The surface that this nanobody covers is built around a short, alanine-rich helix with an aspartate exposed on its face. The end of a neighboring helix lies to one side, a strand offers a leucine nearby, and a loop of proline, glycine and leucine near the C-terminus completes the site. The target is a periplasmic divalent cation tolerance protein from Xanthobacteraceae, or possibly one domain of it.

Target sequence: MDLKLVYSTFPSVASAEAVARTVVAERLAACANILPTMISVYAWQGVMERADEVVLLLKTTATCAADLMARVKAEHPYEVPAIVLIPLAGADSDFAAWVGAQTRPGGLPRG

Starting nanobody: EVQLVESGGGLVQAGGSLRLSCVASGITLGGNSNAWYRQPPGNERDWVATIYGDLELYADSVKGRFTVSRDNAKNTLYLQMNSLEPEDTATYYCWDQASRIWGQGTLVTVSS

This is the structural model for those sequences.
């Protein structure tokens, strides 16, 4: 089982949770973790900016990862959102099996 | 009407190569997730490869042998299959995530 994390950032918990519920319900991700407070630091028009944002972490499989990223982008409130794929060196075998059981690759029917 | 039409399948000897095509109509490929799946005789449909922007992901069984690509000008998804093995024998299907549709499939038979 080849597990992946998808990382994305959001302007609010409400927007992150809406996307999380969608992708979990569609079985593109097994579960979502929402970290309700994060400080973004970035340069904008030559000025260092600071913003409060929310982190969404999605647990999925290699099979579902690209479909998941595409779905997150489609529902994302930002025009150019941060959506990145994080490869994993490994995972606990029982957890990996659970993730595989919760996800459905490419819209395939599951028994 | 949205359609995905696969072609390029056929009979090939082990060690050979084939290039599959999937032409889309009614939608524009690109900017979304597109994939190849395959269904071996008597088995379930298995994931092969996915392309999303510049990201390419492959099943372990095909890594290093198969390459997925997309030509946006031709609205076509490709699968280059090299070093084919008898275990690659299957009907190959194209998938579009945005429209959630499948193609009708193209049969690949790899003889030993």
């Amino acid at each position: 089982m080849d597990l992946k994390l998808v990382y994305s950032t959001f302007p609010s918990v409400a927007s992150a949770e809406a996307v999380a519920r969608t992708v979990v319900a569609e079985r593109l991700a097994a579960c979502a973790n929402i970290l309700p407070t994060m400080i973004s630091v970035y340069a904008w028009q030559g000025v260092m900016e600071r913003a409060d944002e929310v982190v969404l972490l999605l647990k999925t499989t290699a099979t579902c990862a690209a479909d998941l990223m595409a779905r997150v982008k489609a529902e994302h409130p930002y025009e150019v959102p941060a959506i990145v794929l994080i490869p994993l060196a490994g995972a606990d075998s029982d957890f990996a099996a659970w993730v595989g059981a919760q996800t459905r690759p490419g819209g395939l029917p599951r028994g | 009407e949205v359609q995905l039409v696969e072609s390029g399948g056929g009979l090939v000897q082990a060690g050979g190569s084939l290039r599959l095509s999937c032409v889309a109509s009614g939608i524009t490929l690109g900017g979304n997730s597109n994939a190849w799946y395959r269904q071996p005789p008597g088995n379930e449909r298995d994931w092969v490869a996915t392309i999303y922007g510049d990201l390419e992901l492959y099943a372990d069984s095909v890594k290093g042998r198969f390459t997925v690509s997309r030509d946006n000008a031709k609205n076509t998804l490709y699968l280059q299959m090299n070093s084919l093995e008898p275990e690659d024998t299957a009907t190959y299907y194209c998938w579009d995530q945005a429209s959630r549709i499948w193609g009708q499939g193209t049969l690949v038979t790899v003889s030993s």

Every structure and every verdict on binding here is computed, and none is measured. Residues are numbered sequentially along each chain, not by an antibody scheme. Each round applies one or more mutations to the parent, meaning the best design so far, and compares the variant with it.

Round 1 makes L57K in the nanobody's CDR2, where the leucine rests against the target's strand residue L85. The variant comes out far behind in the prediction, with no dependable binding pose. Two leucines can shield each other from water, whereas lysine brings a charge that is costly to bury, which probably explains the loss.

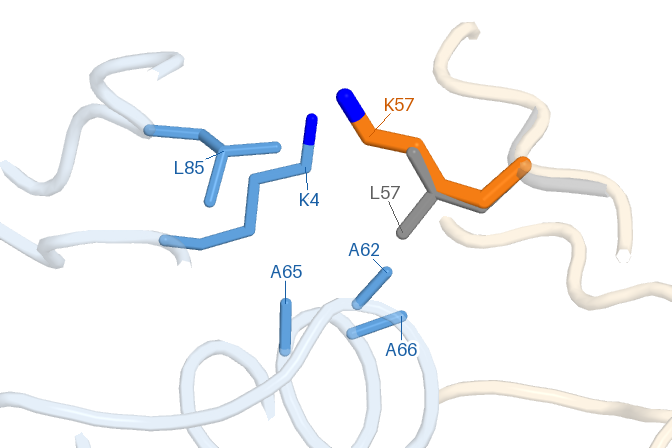
L57K near the target's K4, A62, A65, A66 and L85, with the variant laid onto the parent's pose, the old side chain gray, the new one orange and target residues blue. Only one of the repeated predictions is pictured each time, with dashes for its possible hydrogen bonds; the text counts only contacts that most of the models share.

Round 2 combines S33A+R100F. In CDR1, S33 lies against the target's A66 and D67 and hydrogen-bonds to D67. In CDR3, R100 forms a salt bridge with the target's E26, although it also sits near the like-charged R71. The prediction puts this pair far behind, and the complex cannot be placed reliably. Neither new side chain can supply the polar interaction it replaces, but their shares of the damage cannot be separated.

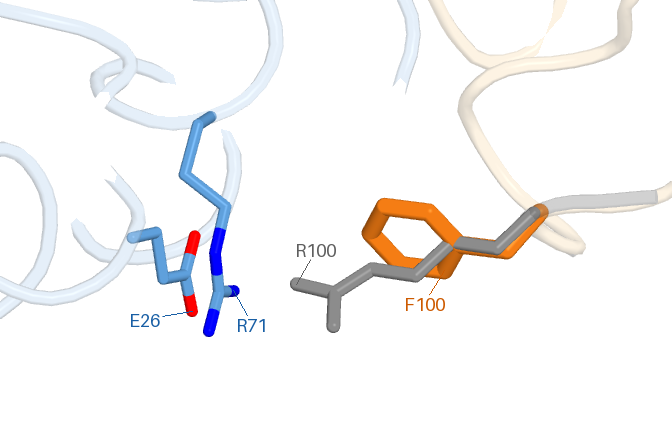
R100F with the target's E26 and R71, the variant overlaid on the parent's pose.

Round 3 tries S33A+L55V, changing the serine that bonds to the target's D67 and a CDR2 leucine that touches the target's L85. The result falls far behind the parent, without a settled pose. Alanine lacks the hydroxyl and valine has a shorter reach than leucine, so either could be responsible.

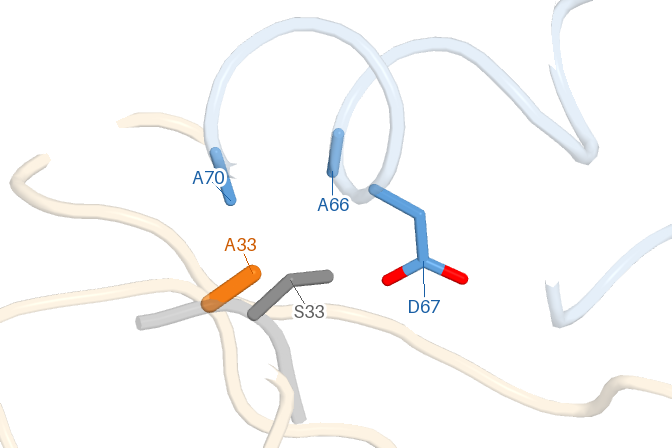
S33A beside the target's A66, D67 and A70.

In round 4 the mutation is Y52V. This CDR2 tyrosine spreads its ring over A66, M69 and A70 on the target's helix. Valine comes out far behind in the prediction and leaves the binding mode uncertain. Alanines expose a low, nonpolar surface that a broad side chain can cover, and valine is probably too small to do so, though size need not be all that tyrosine offers.

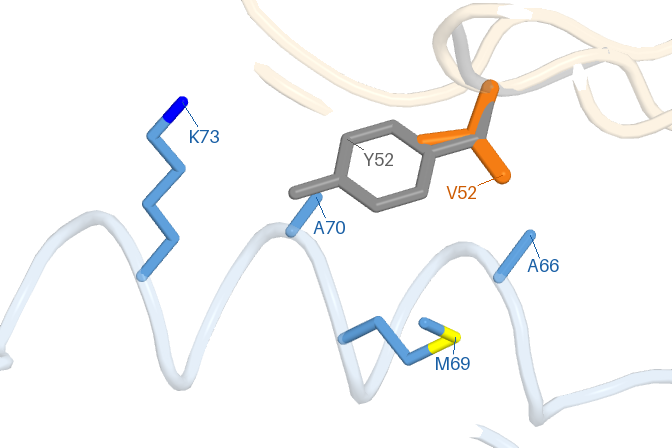
Y52V near the target's A66, M69, A70 and K73, the variant superimposed on the parent's pose.

Round 5 tests Y52F, removing only the hydroxyl from the ring that covers the target's A66, M69 and A70. This too lands far behind, with no trustworthy pose. A ring alone appears insufficient. The parent shows no hydrogen bond from that hydroxyl to the target, however, so the contacts do not explain the result.

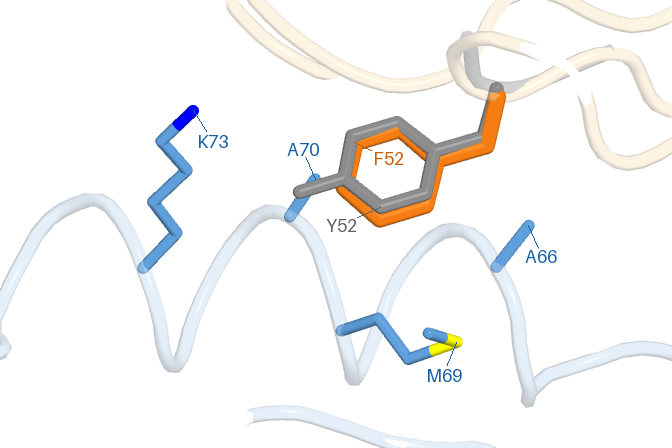
Y52F near the target's A66, M69, A70 and K73, shown on the parent's pose.

Round 6 turns to CDR3 with W95T. The tryptophan hydrogen-bonds to the target's D67 while leaning on G106 and G107 in the C-terminal loop. The prediction leaves the variant far behind and finds no convincing arrangement for it. Tryptophan offers both an NH donor and a flat face suited to glycine backbone, and threonine is likely too short to link helix and loop in that way.

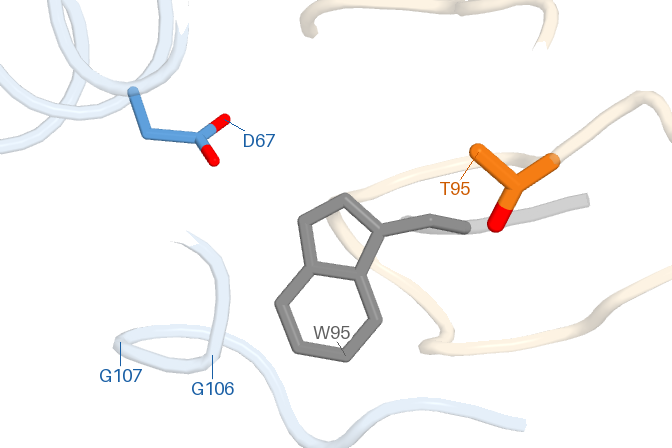
W95T with the target's D67, G106 and G107.

Round 7 makes T50Y+Y52F in CDR2. T50 touches the target's A66, and Y52 covers A66, M69 and A70. Together the mutations come out far behind, and the pose is unresolved. A large ring at position 50 might crowd the helix, but Y52F fares this badly alone, so little can be learned about T50Y.

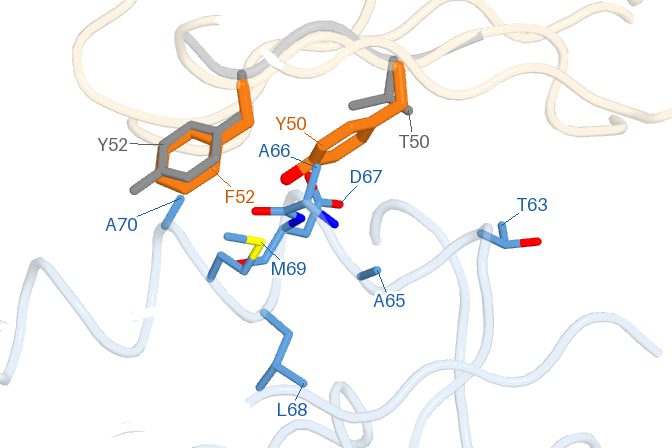
T50Y+Y52F by the target's T63 and A65 through A70, the variant laid onto the parent's pose.

Round 8 introduces S33Y+Q97F. S33 bonds to the target's D67, and Q97 in CDR3 rests against that same aspartate. In the prediction the pair trails far behind, lacking a reliable pose. Tyrosine may be too bulky for the serine's place against the helix, but a paired change gives no verdict on either mutation by itself.

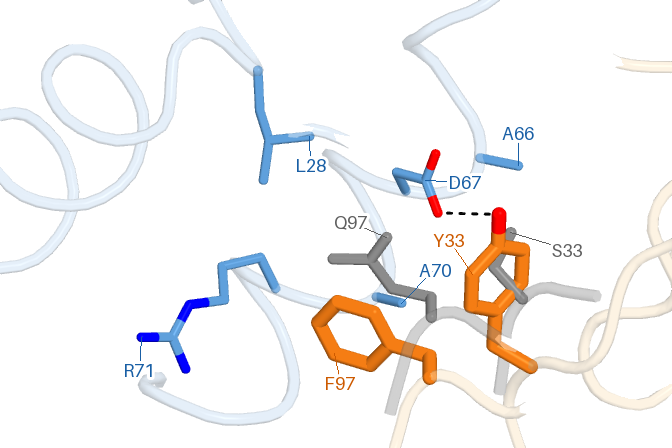
S33Y+Q97F among the target's L28, A66, D67, A70 and R71.

Round 9 applies Q97R+R100G, replacing the glutamine beside the target's D67 and the arginine paired with its E26. The variant comes out far behind, and no clear binding mode emerges. Glycine cannot form the salt bridge and may loosen CDR3, while arginine at 97 could meet repulsion from the target's R71. Both explanations are conjecture.

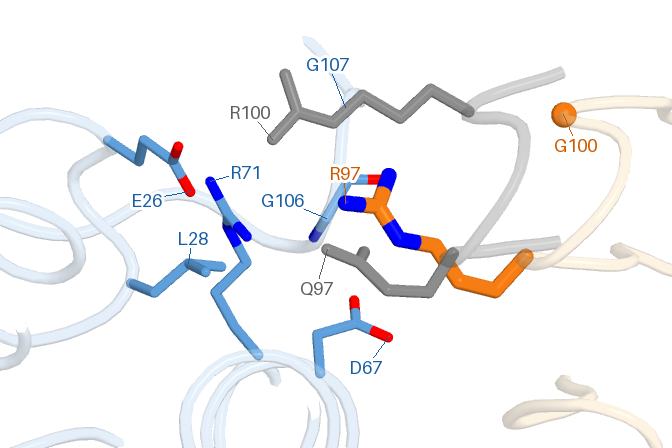
Q97R+R100G with the target's E26, L28, D67, R71, G106 and G107.

Round 10 is S33P+Y52F, altering the serine on the target's A66 and D67 and the tyrosine on A66, M69 and A70. It comes out behind in the prediction, but retains a pose. F52 covers the same residues as the tyrosine, and P33 touches A66 and A70 without bonding to D67. Elsewhere the nanobody's W95 also loses its bond to D67, T50 leaves A66, and R45 leaves the target's L108. An aspartate deprived of its hydrogen-bond partners is a plausible cost. Why this pair suffers less than Y52F alone is unclear.

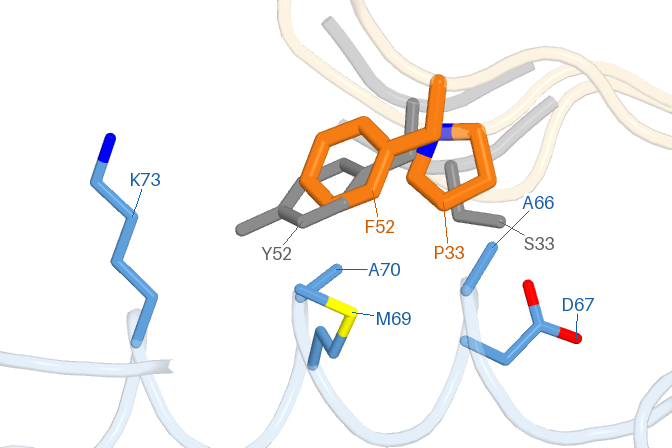
S33P+Y52F against the target's A66, D67, M69, A70 and K73.

Round 11 makes R100Y, exchanging the arginine that pairs with the target's E26 and lies near its R71. The prediction places tyrosine behind the parent. Y100 only grazes E26, and W95 loses its hydrogen bond to the target's D67, although Q97 gains one to that residue's backbone. The salt bridge seems to be worth more than relief from the nearby positive charge.

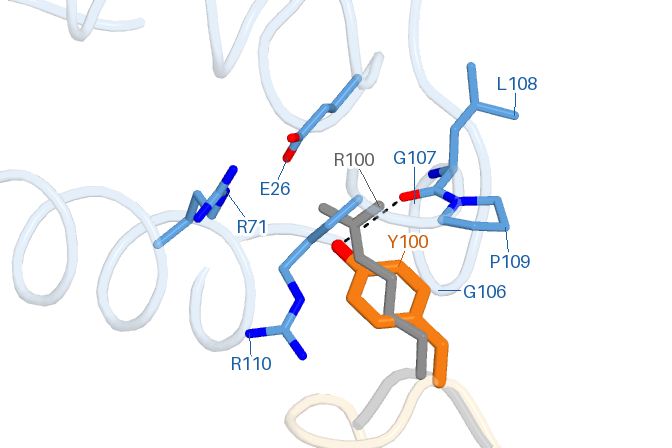
R100Y with the target's E26, R71 and G106 through R110.

Round 12 brings in S33D+W95Y, changing both side chains that hydrogen-bond to the target's D67; the tryptophan also touches G106 and G107. This design finishes far behind, with no credible pose. Aspartate at 33 would face another negative charge, and tyrosine would hold its donor in a different place from tryptophan's. Either could disrupt the bonding around D67.

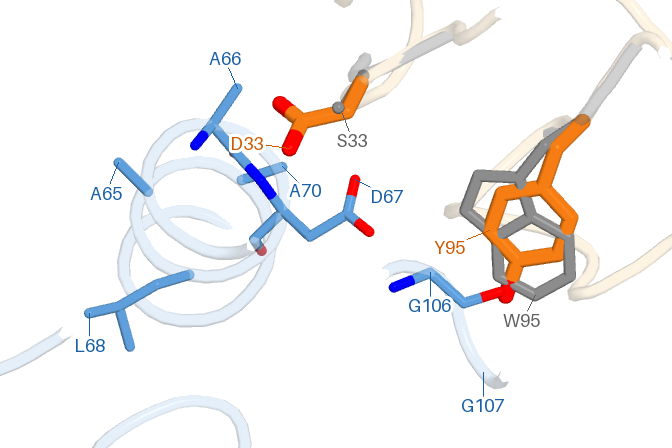
S33D+W95Y near the target's A65 through L68, A70, G106 and G107, overlaid on the parent's pose.

Round 13 tests Q97E at the glutamine that rests on the target's D67. Glutamate comes out far behind in the prediction, and its complex cannot be placed with confidence. Because the two side chains have nearly the same shape, the likely culprit is the new negative charge next to the aspartate.

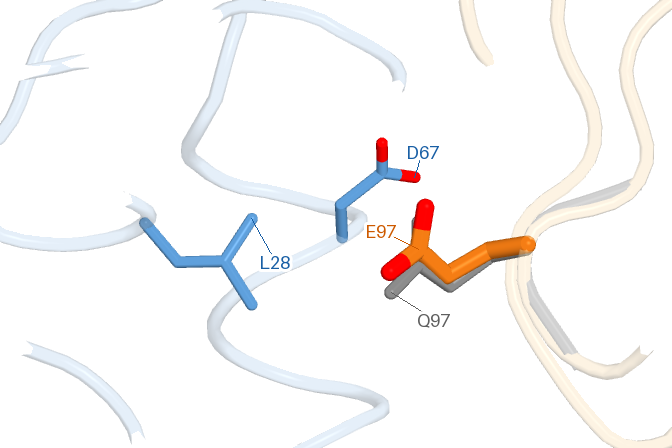
Q97E near the target's L28 and D67, the variant superimposed on the parent's pose.

Round 14 pairs Y52H+R100K. The tyrosine covers the target's A66, M69 and A70, and the arginine forms the salt bridge to E26. The prediction sets the variant far behind and gives it no stable placement. Histidine is a smaller, more polar ring, and lysine keeps the charge with less reach. As other replacements for Y52 fare this poorly alone, the lysine cannot be judged here.

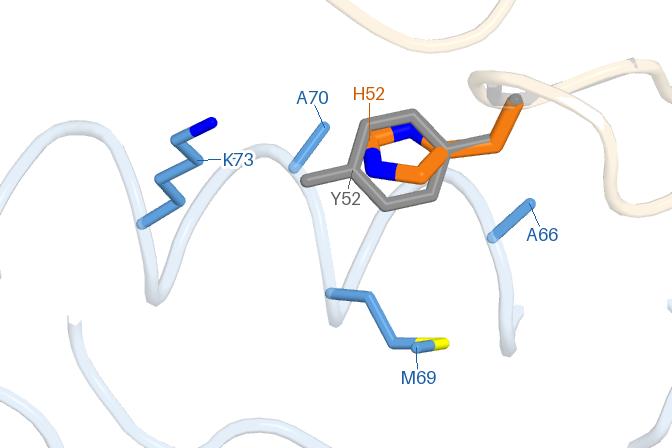
Y52H near the target's A66, M69, A70 and K73, shown on the parent's pose.

Round 15 makes Q97F by itself, at the CDR3 glutamine whose only contact is the target's D67. The variant comes out far ahead in the prediction and becomes the parent. F97 keeps contact with D67 and also reaches the target's L28, A70 and R71. The ring probably fills a partly nonpolar patch that glutamine leaves uncovered, without adding charge. The same mutation is present in round 8, which suggests that S33Y masks its benefit there.

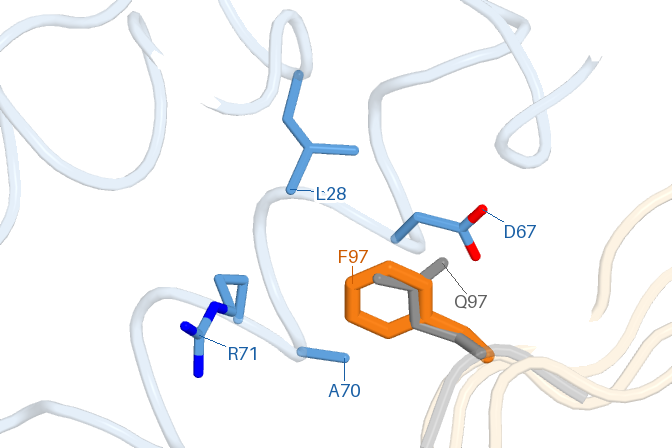
Q97F with the target's L28, D67, A70 and R71.

Round 16 adds G30K+S99A to the F97 parent. Neither G30 in CDR1 nor S99 in CDR3 has a steady contact with the target. The pair comes out ahead, and both mutations are carried forward alongside Q97F. K30 and A99 make no lasting contact either, so the interface does not explain the gain. An effect on loop shape is possible, and neither mutation can be credited alone.

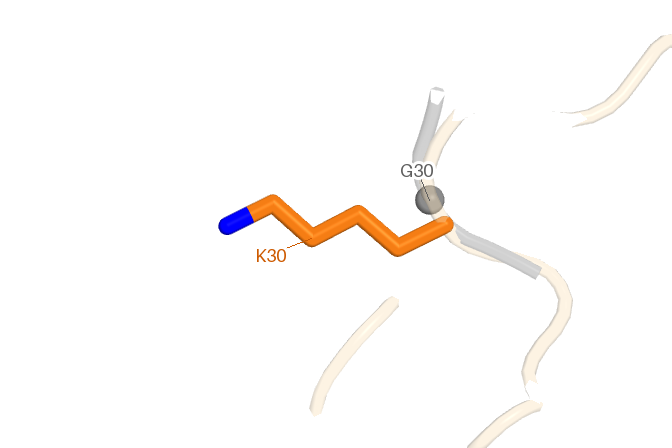
G30K, with no target residue close enough to be drawn.

Round 17 tries L55E on this new parent, at a CDR2 leucine that touches the target's L85. It falls far behind in the prediction, with no dependable pose. As with lysine at position 57, a charged group is probably a poor substitute for hydrocarbon against the target's leucine.

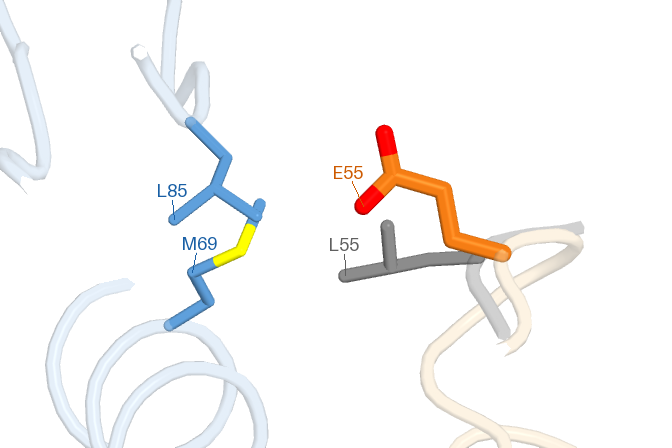
L55E near the target's M69 and L85, the variant laid onto the parent's pose.

Round 18 makes S33V+F97Y. In this parent, S33 touches the target's A66 and bonds to both the side chain and backbone of D67, while F97 contacts L28, D67, A70 and R71. The variant comes out far behind. V33 still touches A66 and D67 but forms no hydrogen bond. Y97 keeps D67 and A70 and picks up G106, leaving L28 and R71. The nanobody's W95 loses its bond to D67, and its framework residues Y37 and R45 lose the target's L108. Lost hydrogen bonds and a displaced ring could both contribute.

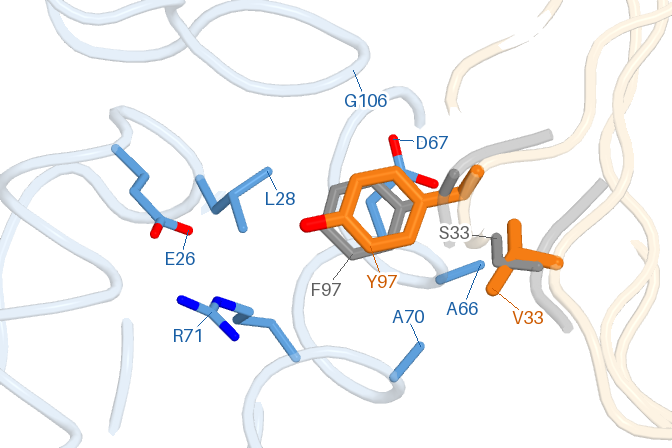
S33V+F97Y among the target's E26, L28, A66, D67, A70, R71 and G106.

Round 19 tests L55V alone, shortening the leucine that rests on the target's L85. The prediction puts it behind the parent. V55 merely brushes M69 and L85. Farther away, the nanobody's R100 loses its salt bridge to E26 and Y37 its bond to the backbone of G106, while W102 shifts from G106 to G107, which W95 now touches too. Valine seems to lack the necessary reach, and the whole nanobody may settle differently as a result.

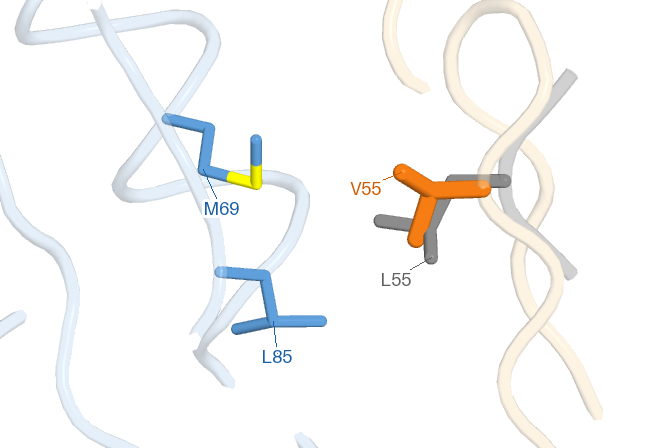
L55V beside the target's M69 and L85.

The best design overall is the one from round 16, carrying G30K+Q97F+S99A. It comes out far ahead of the starting nanobody in the prediction, and its modelled interface is a confident one.

Final nanobody: EVQLVESGGGLVQAGGSLRLSCVASGITLKGNSNAWYRQPPGNERDWVATIYGDLELYADSVKGRFTVSRDNAKNTLYLQMNSLEPEDTATYYCWDFAARIWGQGTLVTVSS

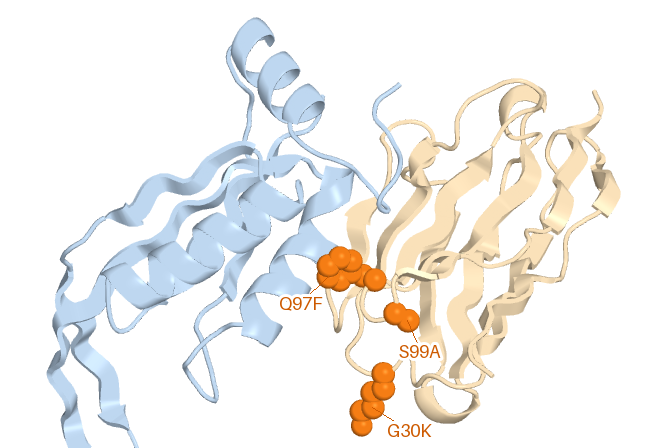
The whole final complex, with the target pale blue, the nanobody pale orange and the side chains that differ from the start as orange spheres.

For this target, the predictions favor a binder that supplies hydrogen bonds to D67 and covers the surface around it with well-fitted, largely nonpolar side chains. The nanobody's S33 and W95 provide those bonds. Every variant that changes either falls behind, although S33 is never changed alone. Position 97 does best with phenylalanine, which spans the target's L28, D67, A70 and R71 and gives the clearest gain. Position 52 favors tyrosine over the target's A66, M69 and A70, positions 55 and 57 favor leucine against L85, and position 100 favors arginine opposite E26.

The framework completes the modelled interface, though no round mutates it. The nanobody's W47 rests on the target's A62 and T63, and Y37, R45 and W102 hold the C-terminal loop around G106 and L108. K30 and A99 help as a pair, for reasons the contacts do not reveal. The predictions argue against charge beside the target's L85, acidic side chains beside D67, and smaller residues at binder positions 52, 55 and 95. Even mutations that look conservative, such as Y52F and L55V, weaken the predicted binding.